Client: Which surface of the target does this minibinder cover?

Consultant: It lies along an exposed strand of a viral Holliday junction resolvase, RuvC, and spreads over the neighbouring helices and loops. All structures and outcomes here are computed predictions, not assay results.

Client: The target sequence is: MKLISVDQSTSHCAVIFWQDDKPVDKKLIRTGSTHSKTKSKNVNYFPIITQQIDFVCDKLCEYVEEFQPEYFVLESPAMGAFGDAKATLLTLFRAINETLVEKTYLTKYQISSYTPTSVKAFARDYLPEEERLVNNKKRKMEKKDMVRACELTEYGFLEGLTLTTGKADYADAYFIGLKFIKDKQ

The starting binder, our first template, is: MKVSEFSLEERKELLKEASRIAKEYNYKEGNMYFVEFKGEDYLAVILKGQLYMAEDPKVKELLNQ

A model of the two together, with the target as the first chain:
């Protein structure tokens, strides 16, 4: 089975390519505002957020056409999020789904998503058993816990990465993809 | 058309179609997916072993727990 899993963001969109239940490649899509004081060579800059969203969508379509996945899985928007971040995440989620169906061979039934809470709950089971509880309650999974779970599950996958080069974003995308694979079994 | 504008019978039909799609594509806990119904797309989600339309107020409650 060929799968693409994504932890989408306008600025740090982590993409993992899967072949036969194993990650075989990963890409980070970086965008930013042309109004940023500091620029980086590996970041694509745009004057407005909707152009950042369009660029992310275009790159994802490019990856789909190049890799030819049977399935595409991403993170659903956090339905309880607040403010401008919630609006941007919802807009990005809709744009990805609509663009993939419009511009690629993927149908709406080959694209699915998981709530952030469900992915975190799934990843917790990949921690050592003694780390899954804190004060007799299920551990609240944070970035560091997602990274640790990924490092224990896919040895070497995050090697050499930092937070600015997408370490936590790739960990989230990894468990989005692994959950899909396990649910298909 | 919003799910809240459907009759009770129409909402039952929509949920039945959403359940059929979840079985066909083997969707599980936490999945959010499209359901085509009467020419439009709606979002369904599986939470706590039950299926909801994503715009159902209960979904926001369950996600905030």
């Amino acid at each position: 089975m060929k799968l693409i899993s994504v932890d989408q963001s306008t600025s740090h969109c982590a993409v993992i390519f899967w072949q036969d239940d194993k990650p075989v490649d990963k890409k980070l899509i970086r965008t930013g505002s042309t109004h940023s004081k500091t620029k980086s060579k590996n970041v694509n800059y745009f004057p407005i957020i909707t152009q950042q969203i369009d660029f992310v969508c275009d790159k994802l379509c490019e990856y789909v056409e190049e890799f030819q996945p049977e399935y595409f899985v991403l993170e659903s928007p956090a339905m309880g999020a607040f403010g401008d971040a919630k609006a941007t995440l919802l807009t990005l989620f809709r744009a990805i789904n609509e663009t993939l169906v419009e511009k690629t061979y993927l149908t709406k039934y080959q694209i699915s998503s998981y709530t952030p809470t469900s992915v975190k709950a799934f990843a917790r089971d990949y921690l050592p058993e003694e780390e899954r509880l804190v004060n007799n309650k299920k551990r609240k999974m944070e970035k560091k816990d997602m990274v640790r779970a990924c490092e224990l599950t896919e040895y070497g996958f995050l090697e050499g990465l930092t937070l600015t080069t997408g370490k936590a974003d790739y960990a989230d995308a990894y468990f989005i993809g692994l959950k899909f694979i396990k649910d298909k079994q | 058309m919003k799910v809240s504008e459907f009759s009770l019978e129409e909402r039952k039909e929509l949920l039945k179609e959403a359940s059929r799609i979840a079985k066909e594509y083997n969707y599980k806990e936490g999945n959010m997916y499209f359901v085509e119904f009467k020419g439009e797309d709606y979002l369904a989600v599986i939470l706590k072993g039950q299926l909801y339309m994503a715009e159902d107020p209960k979904v926001k409650e369950l996600l905030n727990q």

The binder's Leu63, in its second helix, rests against the target's Met79 and Thr115. Would you expect alanine in its place to loosen the hold?

Consultant: No, the predicted hold is about the same, and the template stays. Alanine still reaches Met79, suggesting that leucine's extra bulk adds little.

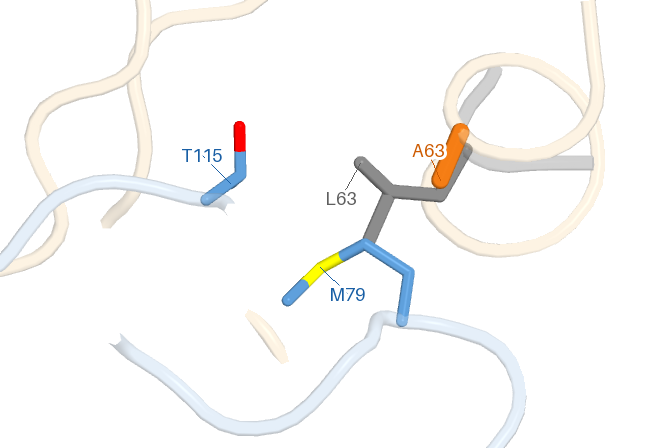
Alanine in place of Leu63, with the old side chain gray, the new one orange, and the target's Met79 and Thr115 blue. Here and below, any dashes link polar atoms that lie close in one sampled model; the text follows the consensus of the predictions, so the two can differ.

Client: Loop residue Tyr27 touches the target's Ser112 and hydrogen-bonds to its Tyr109 backbone. Should glycine here be considered a gain-of-binding variant?

Consultant: No, predicted binding falls sharply, and no reliable pose emerges. Losing the ring probably removes packing and slackens the loop.

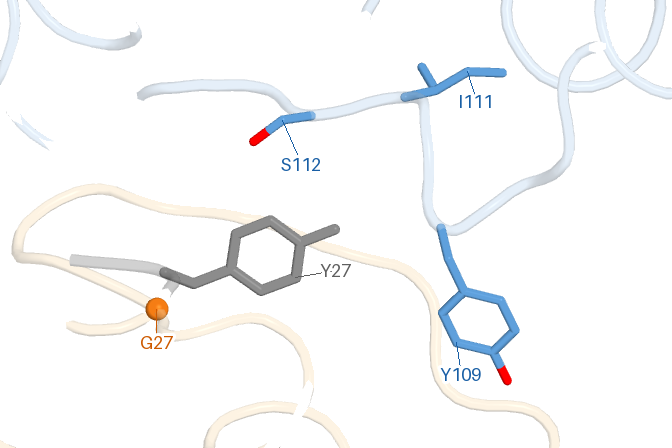
Glycine in place of Tyr27, near the target's Tyr109, Ile111 and Ser112.

Client: Tyr25, in the binder's first helix, leans on the target's Tyr109. How does histidine look there?

Consultant: Unremarkable, with modelled binding essentially unchanged, so tyrosine stays. Histidine keeps that contact, and its backbone hydrogen-bonds to the target's Lys184. Another flat ring apparently serves.

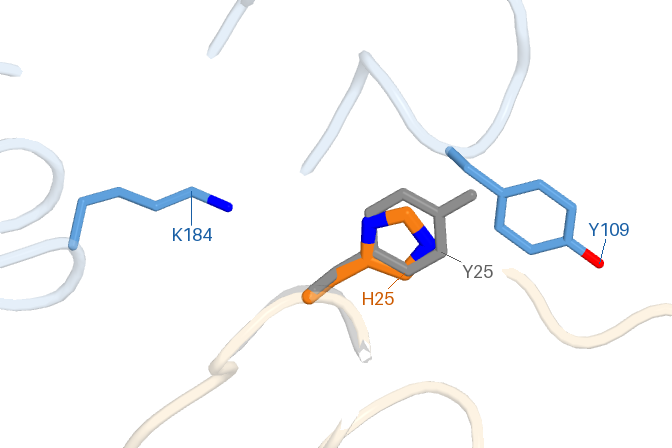
Histidine in place of Tyr25, beside the target's Tyr109 and Lys184.

Client: Asn31, on the binder's first strand, hydrogen-bonds to the target's Ser113 backbone and touches its Tyr114. Does leucine here make a weaker binder?

Consultant: Yes, far weaker in the prediction, with no convincing bound arrangement. Leucine's side chain cannot hydrogen-bond, which may leave the target's backbone unsatisfied.

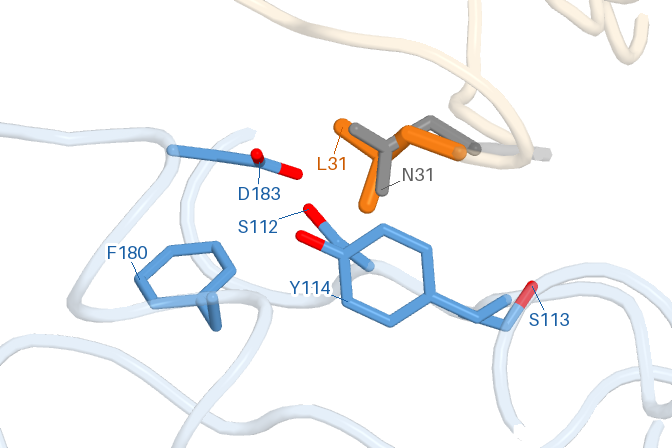
Leucine in place of Asn31, near the target's Ser112, Ser113 and Tyr114.

Client: First-strand Phe34 contacts the target's Asn97 and Lys108, while Leu63 meets its Met79 and Thr115. Evaluate tryptophan in place of Phe34 with methionine in place of Leu63: better, worse or equivalent?

Consultant: A better predicted binder, and the new template. Tryptophan keeps both contacts and adds a hydrogen bond to Asn97, which phenylalanine's ring cannot offer. Methionine lies against the target's Ala78 and Thr115. Either swap, or both, could explain the gain.

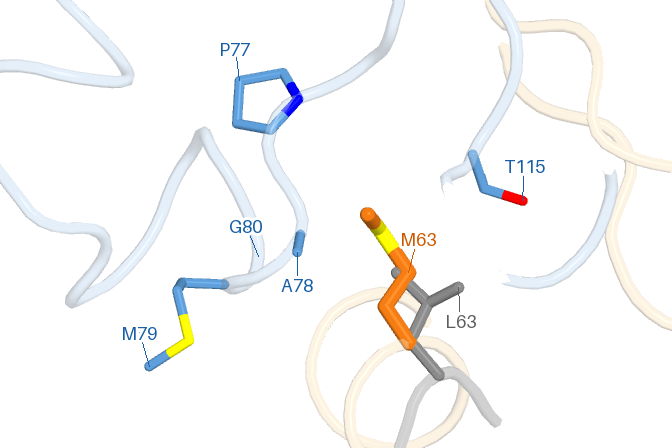
Methionine in place of Leu63, near the target's Ala78, Met79 and Thr115.

Client: Tyr25 now meets the target's Tyr109 and Lys184, and loop residue Glu55 grazes its Phe82. Say whether glutamate in place of Tyr25, with glutamine in place of Glu55, hurts or helps.

Consultant: It hurts predicted binding. Glutamate forms a salt bridge with Lys184 but leaves Tyr109, as does the backbone hydrogen bond from the binder's Glu36. Glutamine finds no lasting partner. The missing ring is a plausible cause, though the swaps cannot be separated.

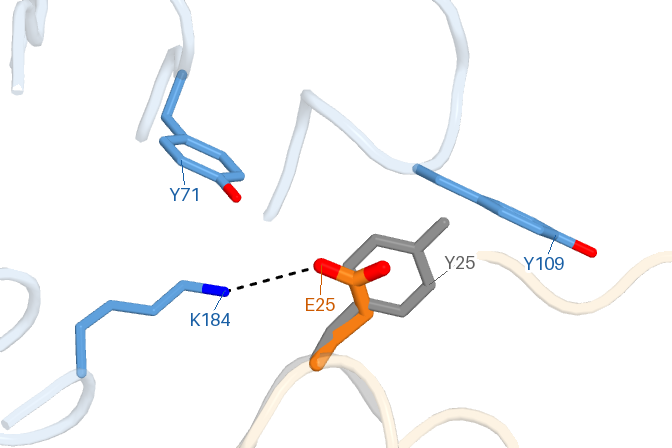
Glutamate in place of Tyr25, with the target's Tyr71, Tyr109 and Lys184.

Client: Asp41, on the binder's second strand, forms a salt bridge with the target's Lys108. Would you expect tryptophan there to loosen the hold?

Consultant: No, it tightens the computed hold and joins the template. Tryptophan lies against the target's Lys108 and Tyr109. Covering the lysine's hydrocarbon stem and the tyrosine seems to outweigh losing the salt bridges from both Asp41 and the binder's Glu36.

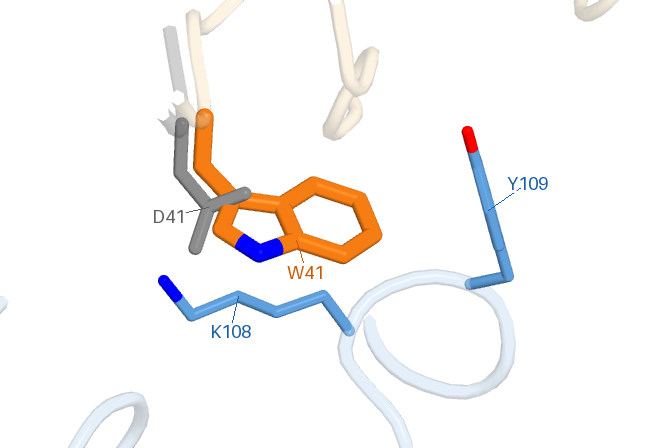
Tryptophan in place of Asp41, beside the target's Lys108 and Tyr109.

Client: Loop residue Glu29 hydrogen-bonds through its backbone to the target's Lys179. Should arginine here count as a gain-of-binding variant?

Consultant: No, it is predicted to lose binding heavily. The backbone bond survives, so the contacts don't explain the loss.

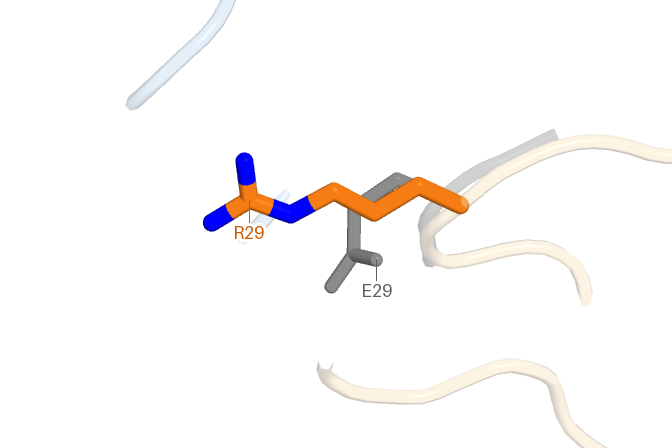
Arginine in place of Glu29, with no target residue close enough to draw.

Client: How does methionine in place of Glu29 look, given that same backbone bond?

Consultant: Poor; modelled binding deteriorates greatly, again with the bond intact. Since positive and neutral replacements both suffer, glutamate's negative charge may matter at longer range.

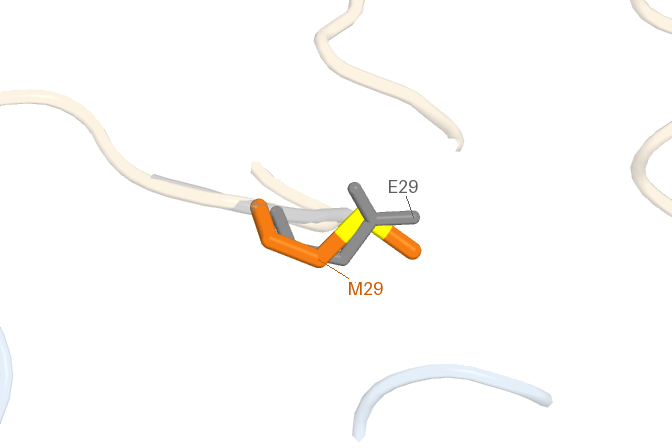
Methionine in place of Glu29, with no target residue within drawing range.

Client: Tyr25 still touches the target's Tyr109 and bonds through its backbone to the target's Lys184. Does phenylalanine there make a weaker binder?

Consultant: No, a stronger one by prediction, and it becomes the template. It keeps both contacts and adds the target's Tyr71, although the binder's Tyr27 loses its hydrogen bond. Shedding the hydroxyl probably helps the ring settle against the two target tyrosines.

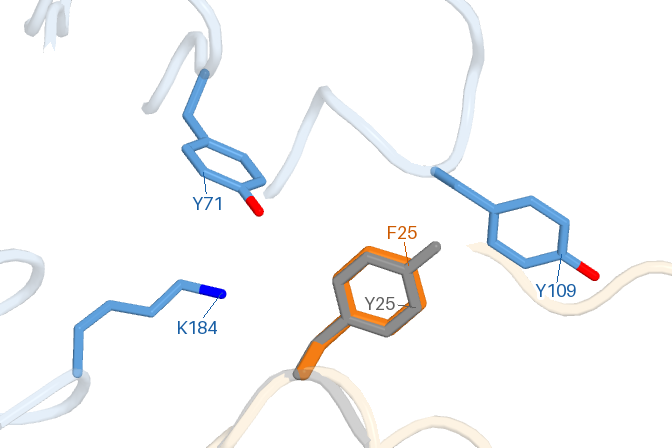
Phenylalanine in place of Tyr25, with the target's Tyr71, Tyr109 and Lys184.

Client: Evaluate aspartate in place of Asn31, the partner of the target's Ser113 and Tyr114: better, worse or equivalent?

Consultant: A far worse predicted binder, without a dependable pose. Aspartate has asparagine's shape but is charged and cannot donate a hydrogen bond, so the amide itself appears important.

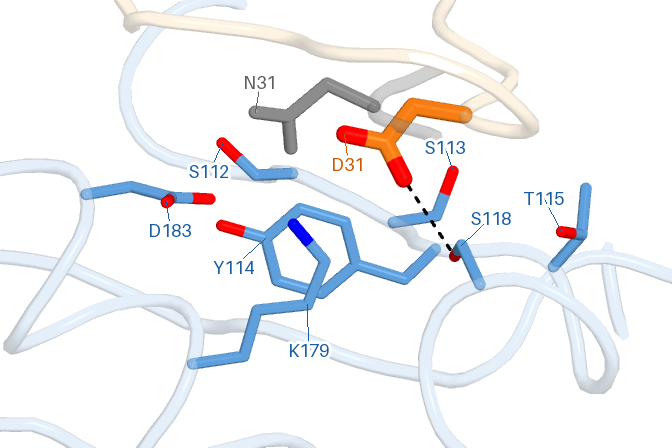
Aspartate in place of Asn31, near the target's Ser113, Tyr114 and Asp183.

Client: Trp41 covers the target's Lys108 and Tyr109. Say whether glutamine in its place hurts or helps.

Consultant: It hurts expected binding badly, leaving the binder's placement uncertain. Glutamine offers neither tryptophan's broad face nor aspartate's charge, so it may lack both ways of holding Lys108.

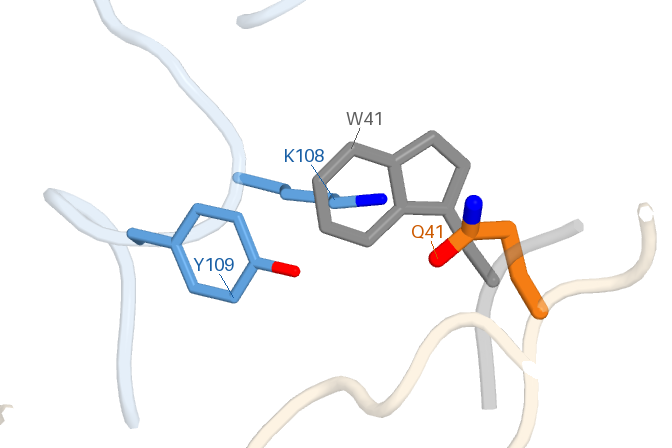
Glutamine in place of Trp41, beside the target's Lys108 and Tyr109.

Client: Second-strand Val45 just brushes the target's Thr115. Would you expect isoleucine there to loosen the hold?

Consultant: No, the modelled hold is much the same, and valine stays. Isoleucine also only brushes Thr115. The binder's Met32 gains the target's Phe93 but drops a hydrogen bond to its Ser113, and the binder's Met63 leaves Thr115; these shifts may cancel.

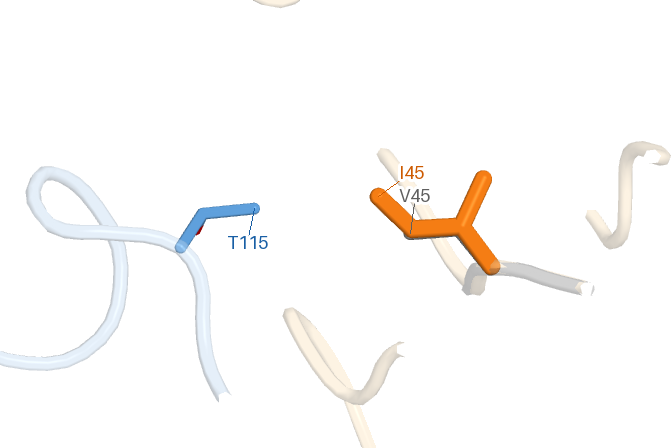
Isoleucine in place of Val45, near the target's Thr115.

Client: First-helix Ile21 sits against the target's Tyr109. Should tyrosine here be considered a gain-of-binding variant?

Consultant: No, computed binding drops steeply. Tyrosine keeps the contact and adds a hydrogen bond to Tyr109, while the binder's Leu43 reaches the target's Phe93. However, the binder's Tyr27 leaves the target's Ser112, and the binder's Glu36 loses its bond to Tyr109. The larger ring may displace its neighbours.

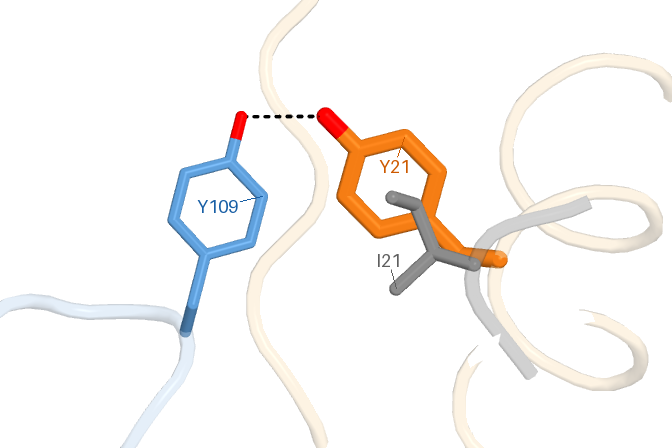
Tyrosine in place of Ile21, beside the target's Tyr109.

Client: Asp56, in a binder loop, has no consistent target contact. How does leucine look there?

Consultant: Poor; predicted binding deteriorates. Leucine reaches the target's Phe82, Leu90, Phe93 and Arg94, and the binder's Val45 and Leu47 meet the target's Met79. Yet the binder's Lys60 and Met63 lose the target's Gly80 and Thr115, respectively. The rearrangement may cost more than the new packing returns.

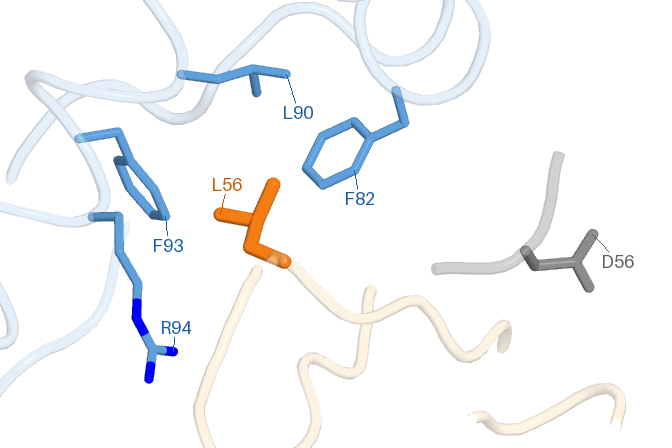
Leucine in place of Asp56, with the old binder overlaid on the new pose, near the target's Phe82, Leu90, Phe93 and Arg94.

Client: Nearby Ala54 also lacks a steady target partner. Does isoleucine there make a weaker binder?

Consultant: Yes, weaker in the prediction. Isoleucine only skims the target's Met79, and the binder's Asn26 gains a hydrogen bond to the target's Asp183 backbone. Neither explains the decline.

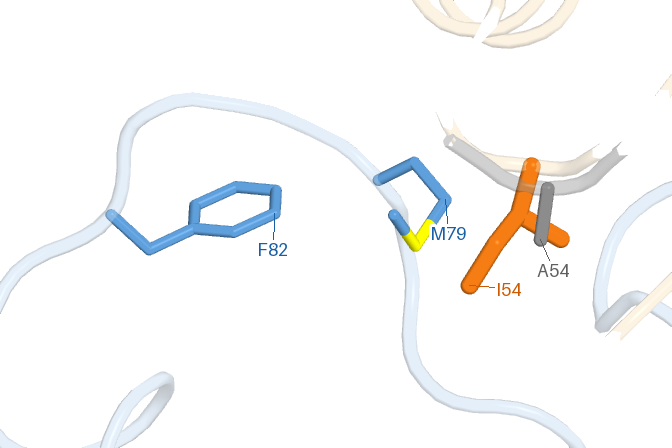
Isoleucine in place of Ala54, near the target's Met79 and Phe82.

Client: The binder's Glu55 now has no stable contact, while Met63 touches the target's Ala78, Met79 and Thr115. Evaluate tyrosine in place of Glu55 with isoleucine in place of Met63.

Consultant: A far worse predicted binder. Tyrosine finds no regular partner, and isoleucine trades methionine's contacts for the target's Leu90. The binder's Asn26 gains that same backbone bond, but its Lys60 leaves the target's Gly80. The second helix may shift, though neither swap can be blamed alone.

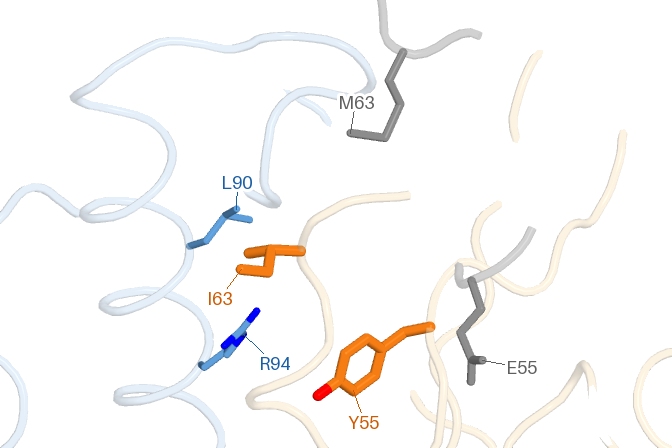
Isoleucine in place of Met63 and tyrosine in place of Glu55, with the old binder overlaid on the new pose, near the target's Leu90 and Arg94.

Client: Which design comes out best overall?

Consultant: The template carrying Phe25, Trp34, Trp41 and Met63. It is predicted to bind far better than the starting binder, with a confidently modelled interface. Its sequence is: MKVSEFSLEERKELLKEASRIAKEFNYKEGNMYWVEFKGEWYLAVILKGQLYMAEDPKVKELMNQ

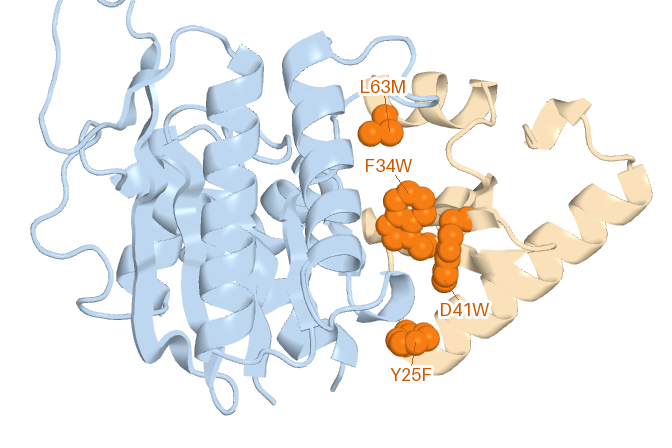
The whole final complex, with the target pale blue, the binder pale orange and the changed side chains as orange spheres.

Client: What does this target want from a binder?

Consultant: The predictions favor a paired strand flanked by aromatic side chains. The binder's Gly30 and Met32 pair backbone to backbone with the target's Thr115 and Ser113. Around them, they favor keeping the binder's Asn31 amide, Tyr27 ring and Glu29 acid.

They also favor phenylalanine at binder position 25, against the target's Tyr71 and Tyr109, and tryptophan at 41, over its Lys108 and Tyr109. The binder's Trp34, bonding to the target's Asn97, and its flexible Met63 are supported only as a pair.

They disfavor tyrosine in place of the compact Ile21, glutamine at 41, and larger hydrophobic residues at binder loop positions 54 and 56. Added contacts alone do not ensure better predicted binding, especially when established ones give way.